# Side-chain swaps in a nanobody against Pristionchus major sperm protein

The target is major sperm protein from Pristionchus: MSVAADPATCDIPVAGGTSTHALINSCPKRVAFKVRTSNNKYYRIKPVFGFIESGHSSNLEVTRLPGGPDKADRLHVVYVEVSPDVKVAEKALQGSATKQFIVPLGGPGQPGSDPDLSAVTPV

The starting binder is a 116-residue nanobody (VHH): EVKLVESGGGLVQPGGSLRLSCAASGSLSSLDVVGWYRQTPGKQRDLVADIFGEDYIDYGDSVKGRFTISRDNTKNTVYLQMNSLKPEDTAVYYCYGLDRRDKQYWGQGTQVTVSS

The predicted pose of the binder on its target:
């Protein structure tokens, strides 16, 4: 019972571009979701809020504006299962939206594009 | 592994203030999201505030303007300053974190009670 992004990572060069990711709802119920980025200056997200029916997907467009540093960034996705009578995703996400995941954002050659950067350090 | 331990809860009068602290036993900087949720009996946990990355902060609508989240990476601690407290703020407050591998970490909670 989860939502996941496919592709699970986003790799747009500093010259700019758009990447599309399917947010796939494997939950038994419709979900509401919210997306935010660690870099609002160089990334635009569409949509920021939305719904995904059970067993379906919704396209998330990530646009990188040209310029800025070639560094690791992140998307943060928060979601919650909702009843059929919920009409506004933003309201549903004000409360019990504890399900969350990260989509790495990186360009070519960025260290932050490593899918397991925090696990590289043995501890 | 990160372990989160809350402190600073207690009984306070309406209109009063409290400051909650969350000490991390692992590196706080390994968490992409750190924040606070709260839970009243019979309800699910609700977002109070979180910090995403360096400084992208979100607040629950009911606390916006009254509560302030912050963190100090040198002290490995997340804070929640709660001002103008109301009886409806009574809850168990949980520190939480999310790492880049999508693992969630929850503290054991600290009770805040706002009562005259």
């Amino acid at each position: 019972m989860s939502v996941a992004a496919d592709p699970a990572t986003c790799d747009i060069p500093v010259a700019g571009g758009t990447s599309t990711h399917a947010l796939i709802n494997s939950c038994p119920k419709r979900v509401a979701f919210k997306v935010r980025t660690s870099n609002n200056k160089y990334y635009r997200i569409k949509p920021v809020f939305g719904f995904i029916e059970s067993g379906h997907s919704s396209n998330l467009e990530v646009t990188r504006l040209p310029g800025g540093p070639d560094k690791a960034d992140r998307l943060h996705v928060v979601y919650v299962e909702v009843s059929p009578d919920v009409k506004v995703a933003e309201k549903a996400l004000q409360g019990s939206a504890t399900k969350q995941f990260i989509v790495p954002l990186g360009g070519p050659g960025q260290p932050g594009s490593d899918p397991d950067l925090s696990a590289v350090t043995p501890v | 592994e990160v372990k989160l331990v809350e402190s600073g809860g207690g009984l306070v009068q309406p209109g009063g203030s409290l400051r909650l602290s969350c000490a991390a036993s692992g590196s706080l900087s390994s968490l992409d999201v750190v924040g606070w949720y709260r839970q009243t009996p019979g309800k699910q946990r609700d977002l109070v505030a979180d910090i995403f990355g360096e400084d992208y902060i979100d607040y629950g609508d009911s606390v916006k303007g009254r509560f302030t989240i912050s963190r100090d990476n040198t002290k490995n601690t997340v804070y929640l300053q709660m001002n103008s407290l109301k009886p409806e703020d009574t809850a168990v407050y949980y520190c939480y974190g999310l790492d880049r591998r999508d693992k969630q970490y929850w503290g054991q909670g600290t009770q805040v009670t706002v009562s005259s």

The site is built largely from target strands, which present Lys34, Arg36, Arg74, His76 and the Gln100–Phe101–Ile102 stretch, with loops around Ser38 and Ser96 alongside. The nanobody meets it with all three CDRs and several framework residues. Numbering runs sequentially along each chain, not by an antibody scheme.

Every structure and binding outcome here is predicted, and none is measured. Each round is compared with the baseline, the best design so far.

## Round 1: V33Y

When V33Y is modeled, the complex is strongly destabilized. The binder's Val33, in CDR1, packs against target His76, but with tyrosine there the nanobody has no reliable placement. The larger ring may be hard to fit among its current neighbors. The baseline stays.

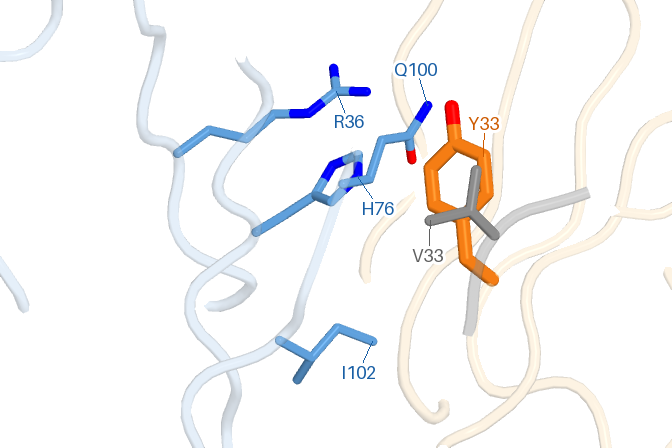
V33Y near target Arg36, His76, Gln100 and Ile102, with the old side chain gray, the new one orange and target residues blue. Here and below, any dashes link polar atoms that lie close in one sampled model; a bond that most other predictions lack is treated as absent in the text.

## Round 2: F52G

All told, the F52G variant is predicted to bind far more weakly. The binder's Phe52, in CDR2, lies across target Arg36 to Ser38 and Arg74 to His76. Glycine gives no trustworthy pose, probably because it empties that space and loosens the loop. Phe52 stays.

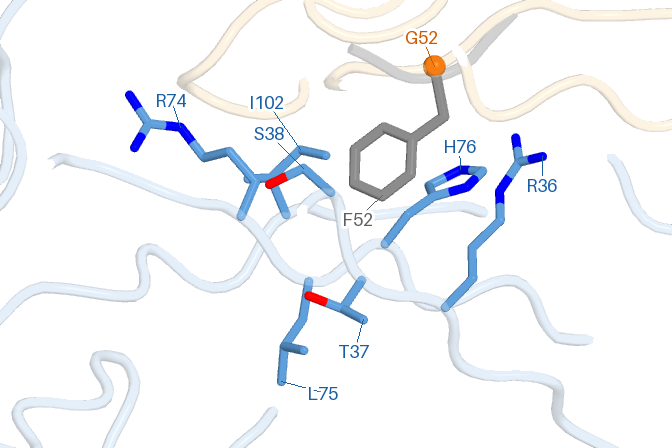
F52G laid onto the earlier pose, near target Arg36 to Ser38 and Arg74 to His76.

## Round 3: Y56H

With Y56H on the binder, predicted affinity roughly matches the baseline. Tyr56, in CDR2, rests on target Ser38 to Asn40 and hydrogen-bonds to the Asn40 backbone. Histidine still touches Ser38 and bonds to Asn40 and the Thr37 backbone. One polar ring seems to stand in for another, and the swap isn't kept.

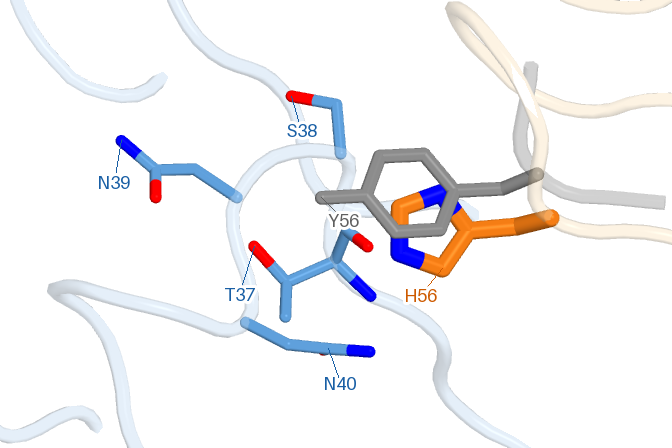
Y56H beside target Thr37, Ser38, Asn39 and Asn40.

## Round 4: D102L

Modeling D102L destabilizes the complex. The binder's Asp102, in CDR3, touches target Phe101 and hydrogen-bonds to the Ile102 backbone. Leucine only packs on Ile102, and its side chain cannot hydrogen-bond. Despite some new contacts elsewhere, binder Val33 also leaves target His76 and binder Tyr37 loses its bond to target Gln100. The position seems to favor a polar group, and the swap is dropped.

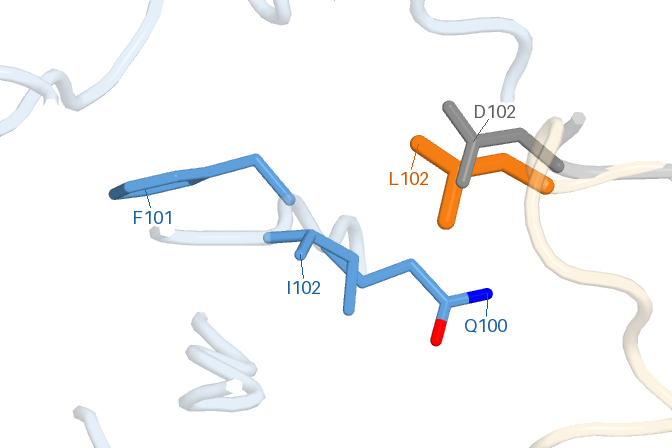
D102L near target Gln100, Phe101 and Ile102, with the old binder laid onto the new pose.

## Round 5: L98T

Overall, the L98T variant is expected to bind much more weakly. The binder's Leu98, in CDR3, nestles against target Gln100, Phe101 and Ile102. Threonine yields no dependable complex, plausibly because it is too short and polar to cover this partly greasy stretch. Leu98 stays.

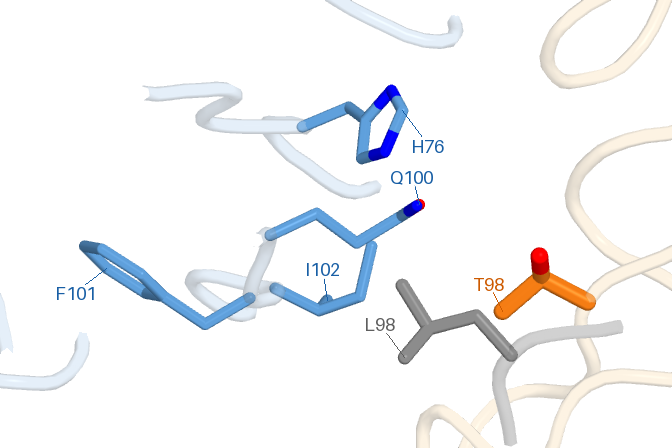
L98T near target His76, Gln100, Phe101 and Ile102.

## Round 6: F52D

F52D takes predicted affinity far below the baseline, with no convincing pose. Target Arg36 and Arg74 might look like good partners for an aspartate, but the binder's phenylalanine provides broad packing there. A short, charged group probably cannot replace that and is costly to bury. The swap is discarded.

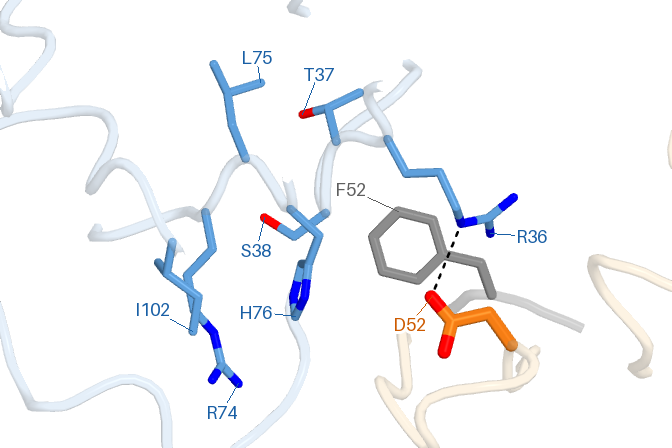
F52D near target Arg36 to Ser38 and Arg74 to His76.

## Round 7: D32F and Y56R

When D32F and Y56R are modeled together, the complex is severely destabilized and its geometry is uncertain. The binder's Asp32, in CDR1, forms a salt bridge with target Arg74, which phenylalanine cannot do. Arginine at binder position 56 brings positive charge toward target Lys34 and Arg36. Either could hurt, and neither is kept.

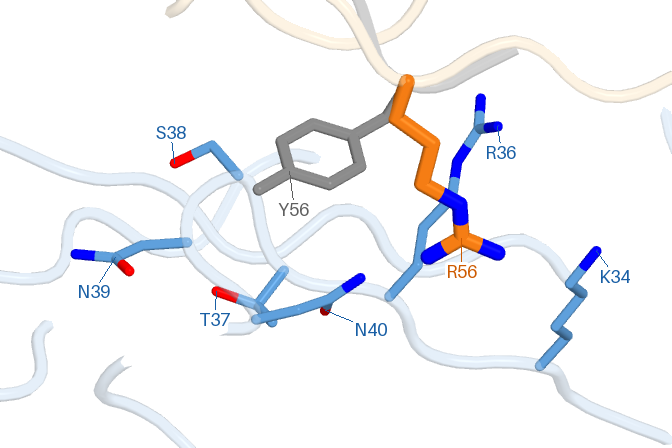
Y56R laid onto the earlier pose, near target Lys34, Arg36 and Ser38 to Asn40.

## Round 8: L98I

On balance, the L98I variant is predicted to bind far more weakly, without a reliable pose. Isoleucine matches leucine in size and greasiness but branches next to the backbone, as threonine does. The binder's fit against target Gln100 to Ile102 therefore seems to depend on shape, and Leu98 remains.

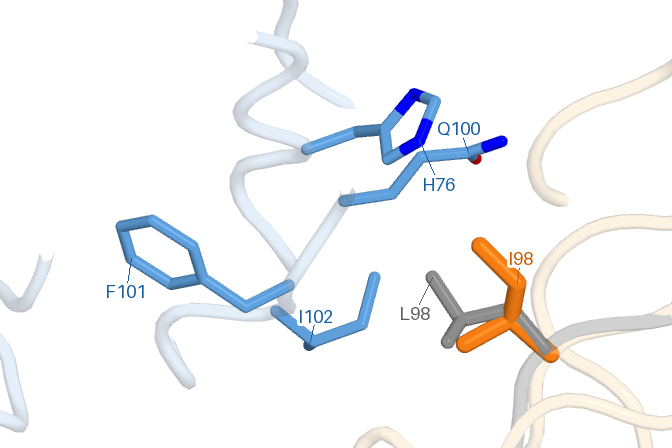
L98I laid onto the earlier pose, near target His76 and Gln100 to Ile102.

## Round 9: Q104T

With Q104T, computed affinity falls far below the baseline. The binder's Gln104, in CDR3, hydrogen-bonds to the backbone of target Thr98. The shorter threonine may not span that gap, though the variant has no credible pose in which to check. Gln104 stays.

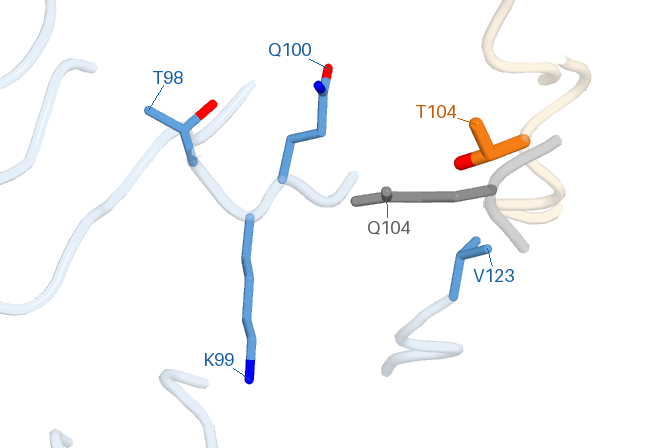
Q104T near target Thr98, Lys99, Gln100 and Val123.

## Round 10: D58L and Y96F

Modeled together, D58L and Y96F destabilize the complex. The binder's Asp58, in CDR2, pairs with target Lys34, whereas leucine only grazes Lys34 and Arg36. In CDR3, Phe96 keeps the tyrosine's packing on target Gln100 but loses its hydrogen bond. Two polar interactions go at once, so the cost can't be divided, and both swaps are dropped.

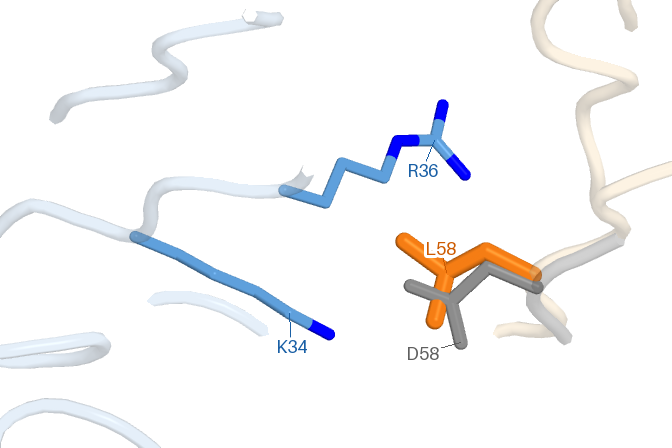
D58L beside target Lys34 and Arg36.

## Round 11: Y96W

All told, the Y96W variant is predicted to bind more weakly. Tryptophan also packs on target Gln100 without the hydrogen bond. Meanwhile, binder Tyr56 gives up target Ser38 and Asn40 for Arg36, so the loss may reflect wider rearrangement as well as the missing hydroxyl. Tyr96 stays.

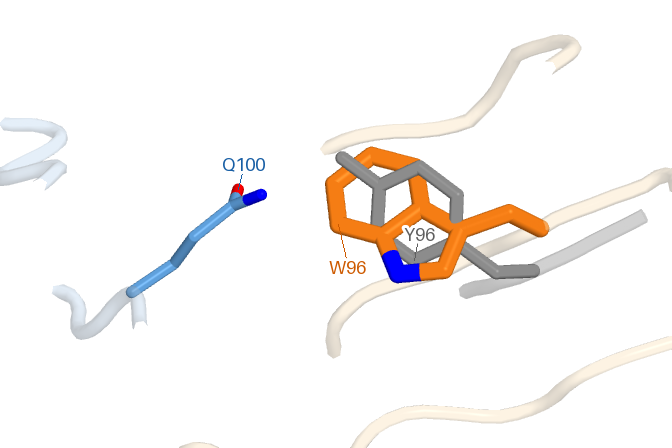
Y96W beside target Gln100.

## Round 12: D32F and D50N

With D32F and D50N, predicted affinity drops steeply from the baseline, and no pose is dependable. The swaps remove the binder charges that pair with target Arg74 and Arg36, respectively. That suggests this basic patch favors acidic partners, although neither swap is tested alone. Both are left behind.

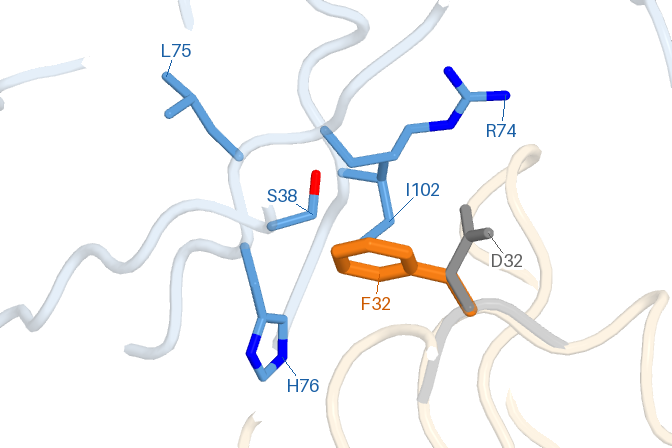
D32F laid onto the earlier pose, near target Ser38, Arg74, His76 and Ile102.

## Round 13: D99V

When D99V is modeled, the complex is greatly destabilized and has no settled arrangement. The binder's Asp99 merely brushes target Ile102, so its contacts don't explain this. It may help hold CDR3 in shape. The baseline is unchanged.

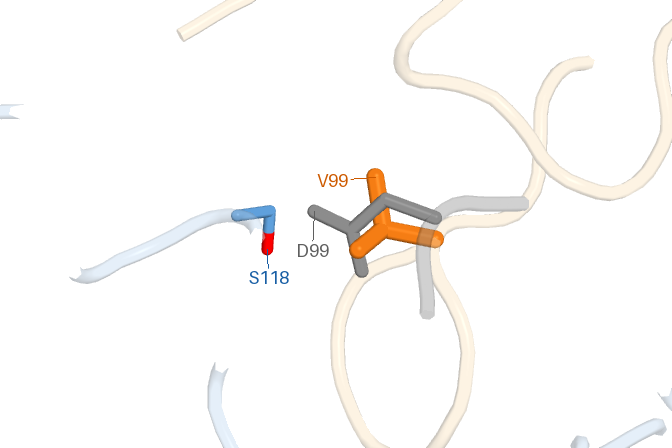
D99V laid onto the earlier pose, near target Ser118.

## Round 14: D102N

The D102N variant is predicted to bind more strongly. The binder's Asn102 keeps the contact with target Phe101 and the hydrogen bond to the Ile102 backbone, and adds packing on Ile102. A neutral amide probably sits more comfortably than a charge beside these hydrophobic residues, while still bonding in a way leucine cannot. This becomes the baseline.

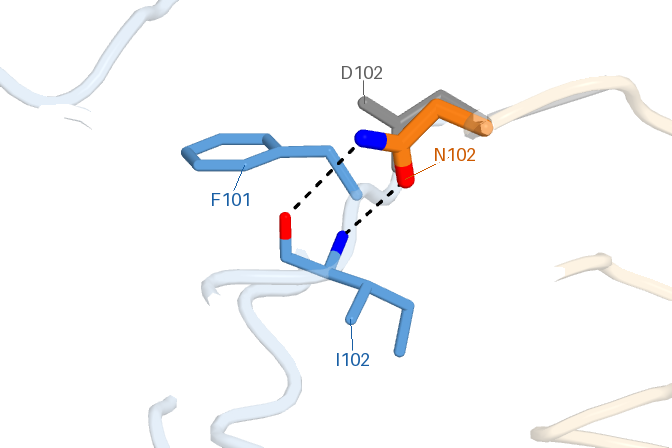
D102N beside target Phe101 and Ile102.

## Round 15: Q104T

With Q104T on the new baseline, predicted affinity is about the same. The binder's Gln104 now only skims target Thr98 and Gln100, and threonine makes no lasting contact. Unlike in round 9, there is no hydrogen bond to lose, which may explain the tolerance. The swap isn't carried forward.

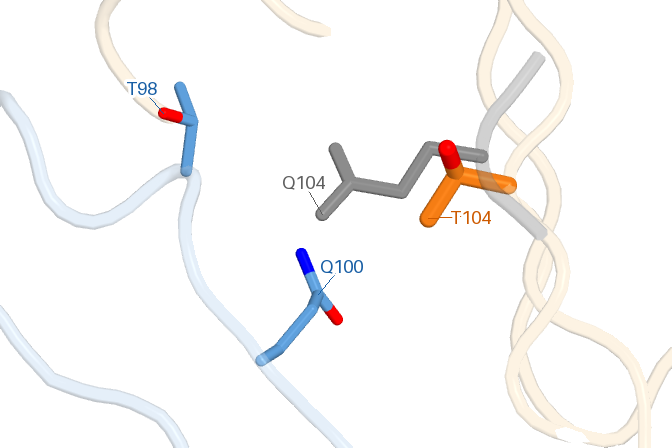
Q104T near target Thr98 and Gln100.

## Round 16: D99I

Modeling D99I sharply destabilizes the complex, leaving its placement uncertain. The binder's Asp99 still hardly reaches target Ile102, so again the contacts offer no explanation. Valine and isoleucine are both branched and hydrophobic, and may disturb the loop in similar ways. Asp99 stays.

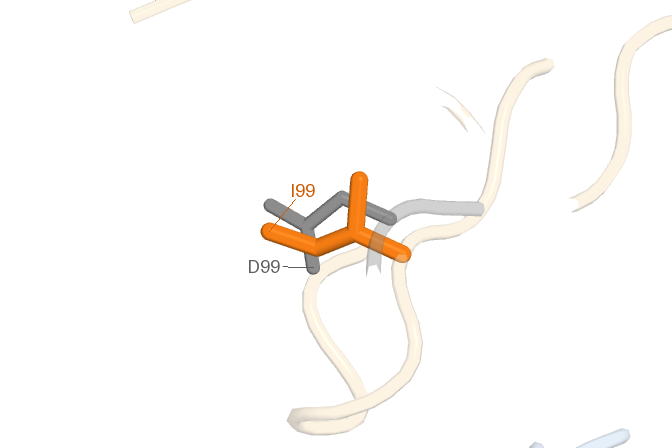
D99I laid onto the earlier pose, with no target residue close enough to draw.

## Round 17: F52L and Y56Q

Taken together, F52L and Y56Q are predicted to strengthen binding. The binder's Leu52 keeps the packing on target Arg36 to Ser38 and His76, though not on Arg74 or Leu75. Binder Tyr56, in this baseline, only leans on target Arg36, while Gln56 makes a backbone hydrogen bond to it and packs on Ser38. Leucine seems to supply enough hydrophobic bulk, but neither swap can take the credit alone. Both join Asn102 in the baseline.

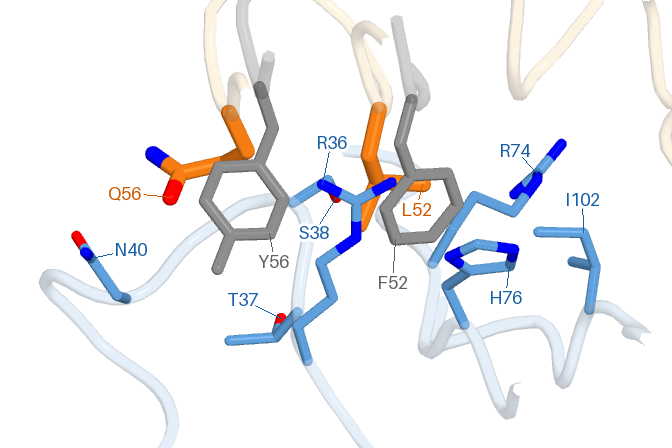
F52L and Y56Q near target Arg36 to Ser38, Asn40, Arg74 and His76.

## Round 18: R101F and N102L

With R101F and N102L, computed affinity lands far below the baseline. Binder position 101 has no stable target contact before or after. Leu102 packs on target Gln100 and Ile102 but gives up Phe101 and the backbone hydrogen bond. The nanobody also shifts, taking its Val33 off target His76. This echoes round 4, although R101F may contribute, and neither swap is kept.

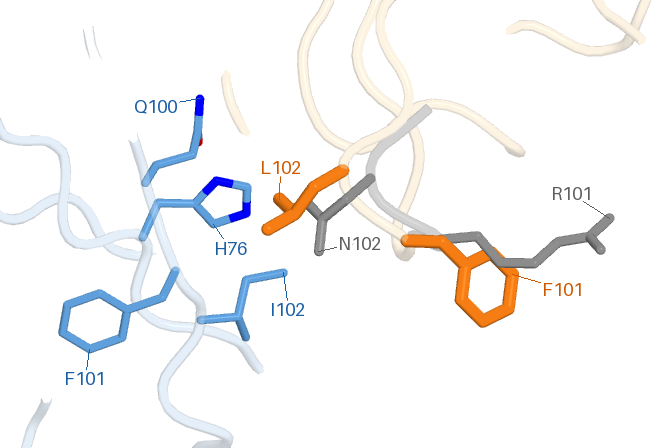
R101F and N102L near target His76 and Gln100 to Ile102, with the old binder laid onto the new pose.

## Round 19: V33Y

When V33Y is modeled on this baseline, the complex is stabilized. The binder's Tyr33 keeps target His76 and extends to Gln100. Binder Leu52 picks up target Arg74, and binder Arg100 bonds to the target's Asp73 backbone. Some contacts go, including binder Tyr96's hydrogen bond to target Gln100.

The same swap is heavily penalized in round 1. Perhaps the smaller Leu52 now leaves room for the ring, but positions 56 and 102 have changed too, so that remains an inference. The swap is kept.

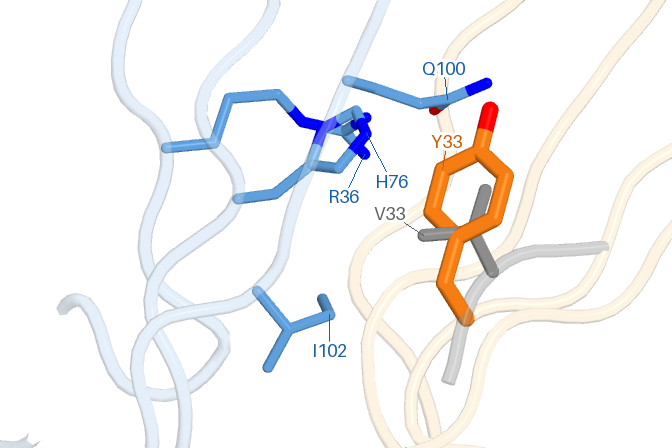
V33Y near target Arg36, His76, Gln100 and Ile102.

## The resulting design

The best design overall carries V33Y, F52L, Y56Q and D102N: EVKLVESGGGLVQPGGSLRLSCAASGSLSSLDYVGWYRQTPGKQRDLVADILGEDQIDYGDSVKGRFTISRDNTKNTVYLQMNSLKPEDTAVYYCYGLDRRNKQYWGQGTQVTVSS

It is predicted to bind far more strongly than the starting nanobody, and its modeled interface is well defined.

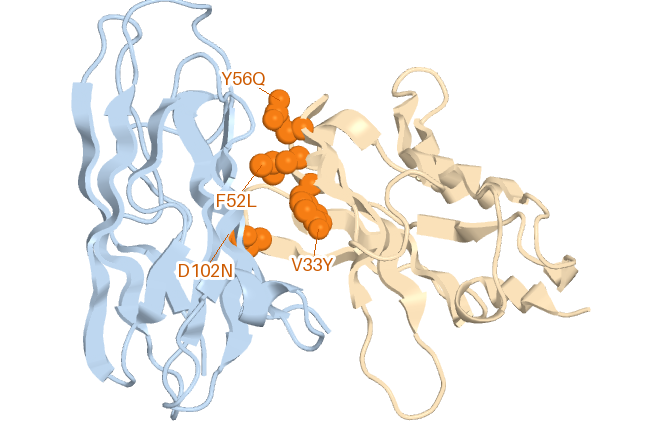
The whole final complex, with the target pale blue, the binder pale orange and the side chains changed by V33Y, F52L, Y56Q and D102N as orange spheres.

## What this target wants from a binder

The predictions favor acidic partners for the target's basic patch: binder Asp32 opposite Arg74, Asp50 opposite Arg36 and Asp58 opposite Lys34. Every variant that removes one fares worse, though always alongside a second swap.

The middle of the site favors well-fitted packing. Binder position 52 needs hydrophobic bulk against target Arg36 to Ser38 and His76, which phenylalanine or leucine supplies and glycine or aspartate does not. Position 98 prefers leucine against target Gln100 to Ile102, even over isoleucine. Tyrosine at 33 covers target His76 and Gln100, but helps only in the design that already has Leu52, Gln56 and Asn102.

At the edges, the models favor neutral polar groups. Binder Asn102 bonds to the target's Ile102 backbone, where leucine is best avoided, and Gln56 suits the target's Arg36 to Asn40 stretch. Tyrosine remains the preferred ring at binder position 96, even though its hydrogen bond is gone by the end. Framework Tyr37 and Asp46, neither of them varied, bond to target Gln100 and Ser96.

Finally, the predictions argue against valine or isoleucine in place of binder Asp99, however little it touches the target. They also favor retesting swaps once the surroundings change, since both V33Y and Q104T behave differently on different baselines.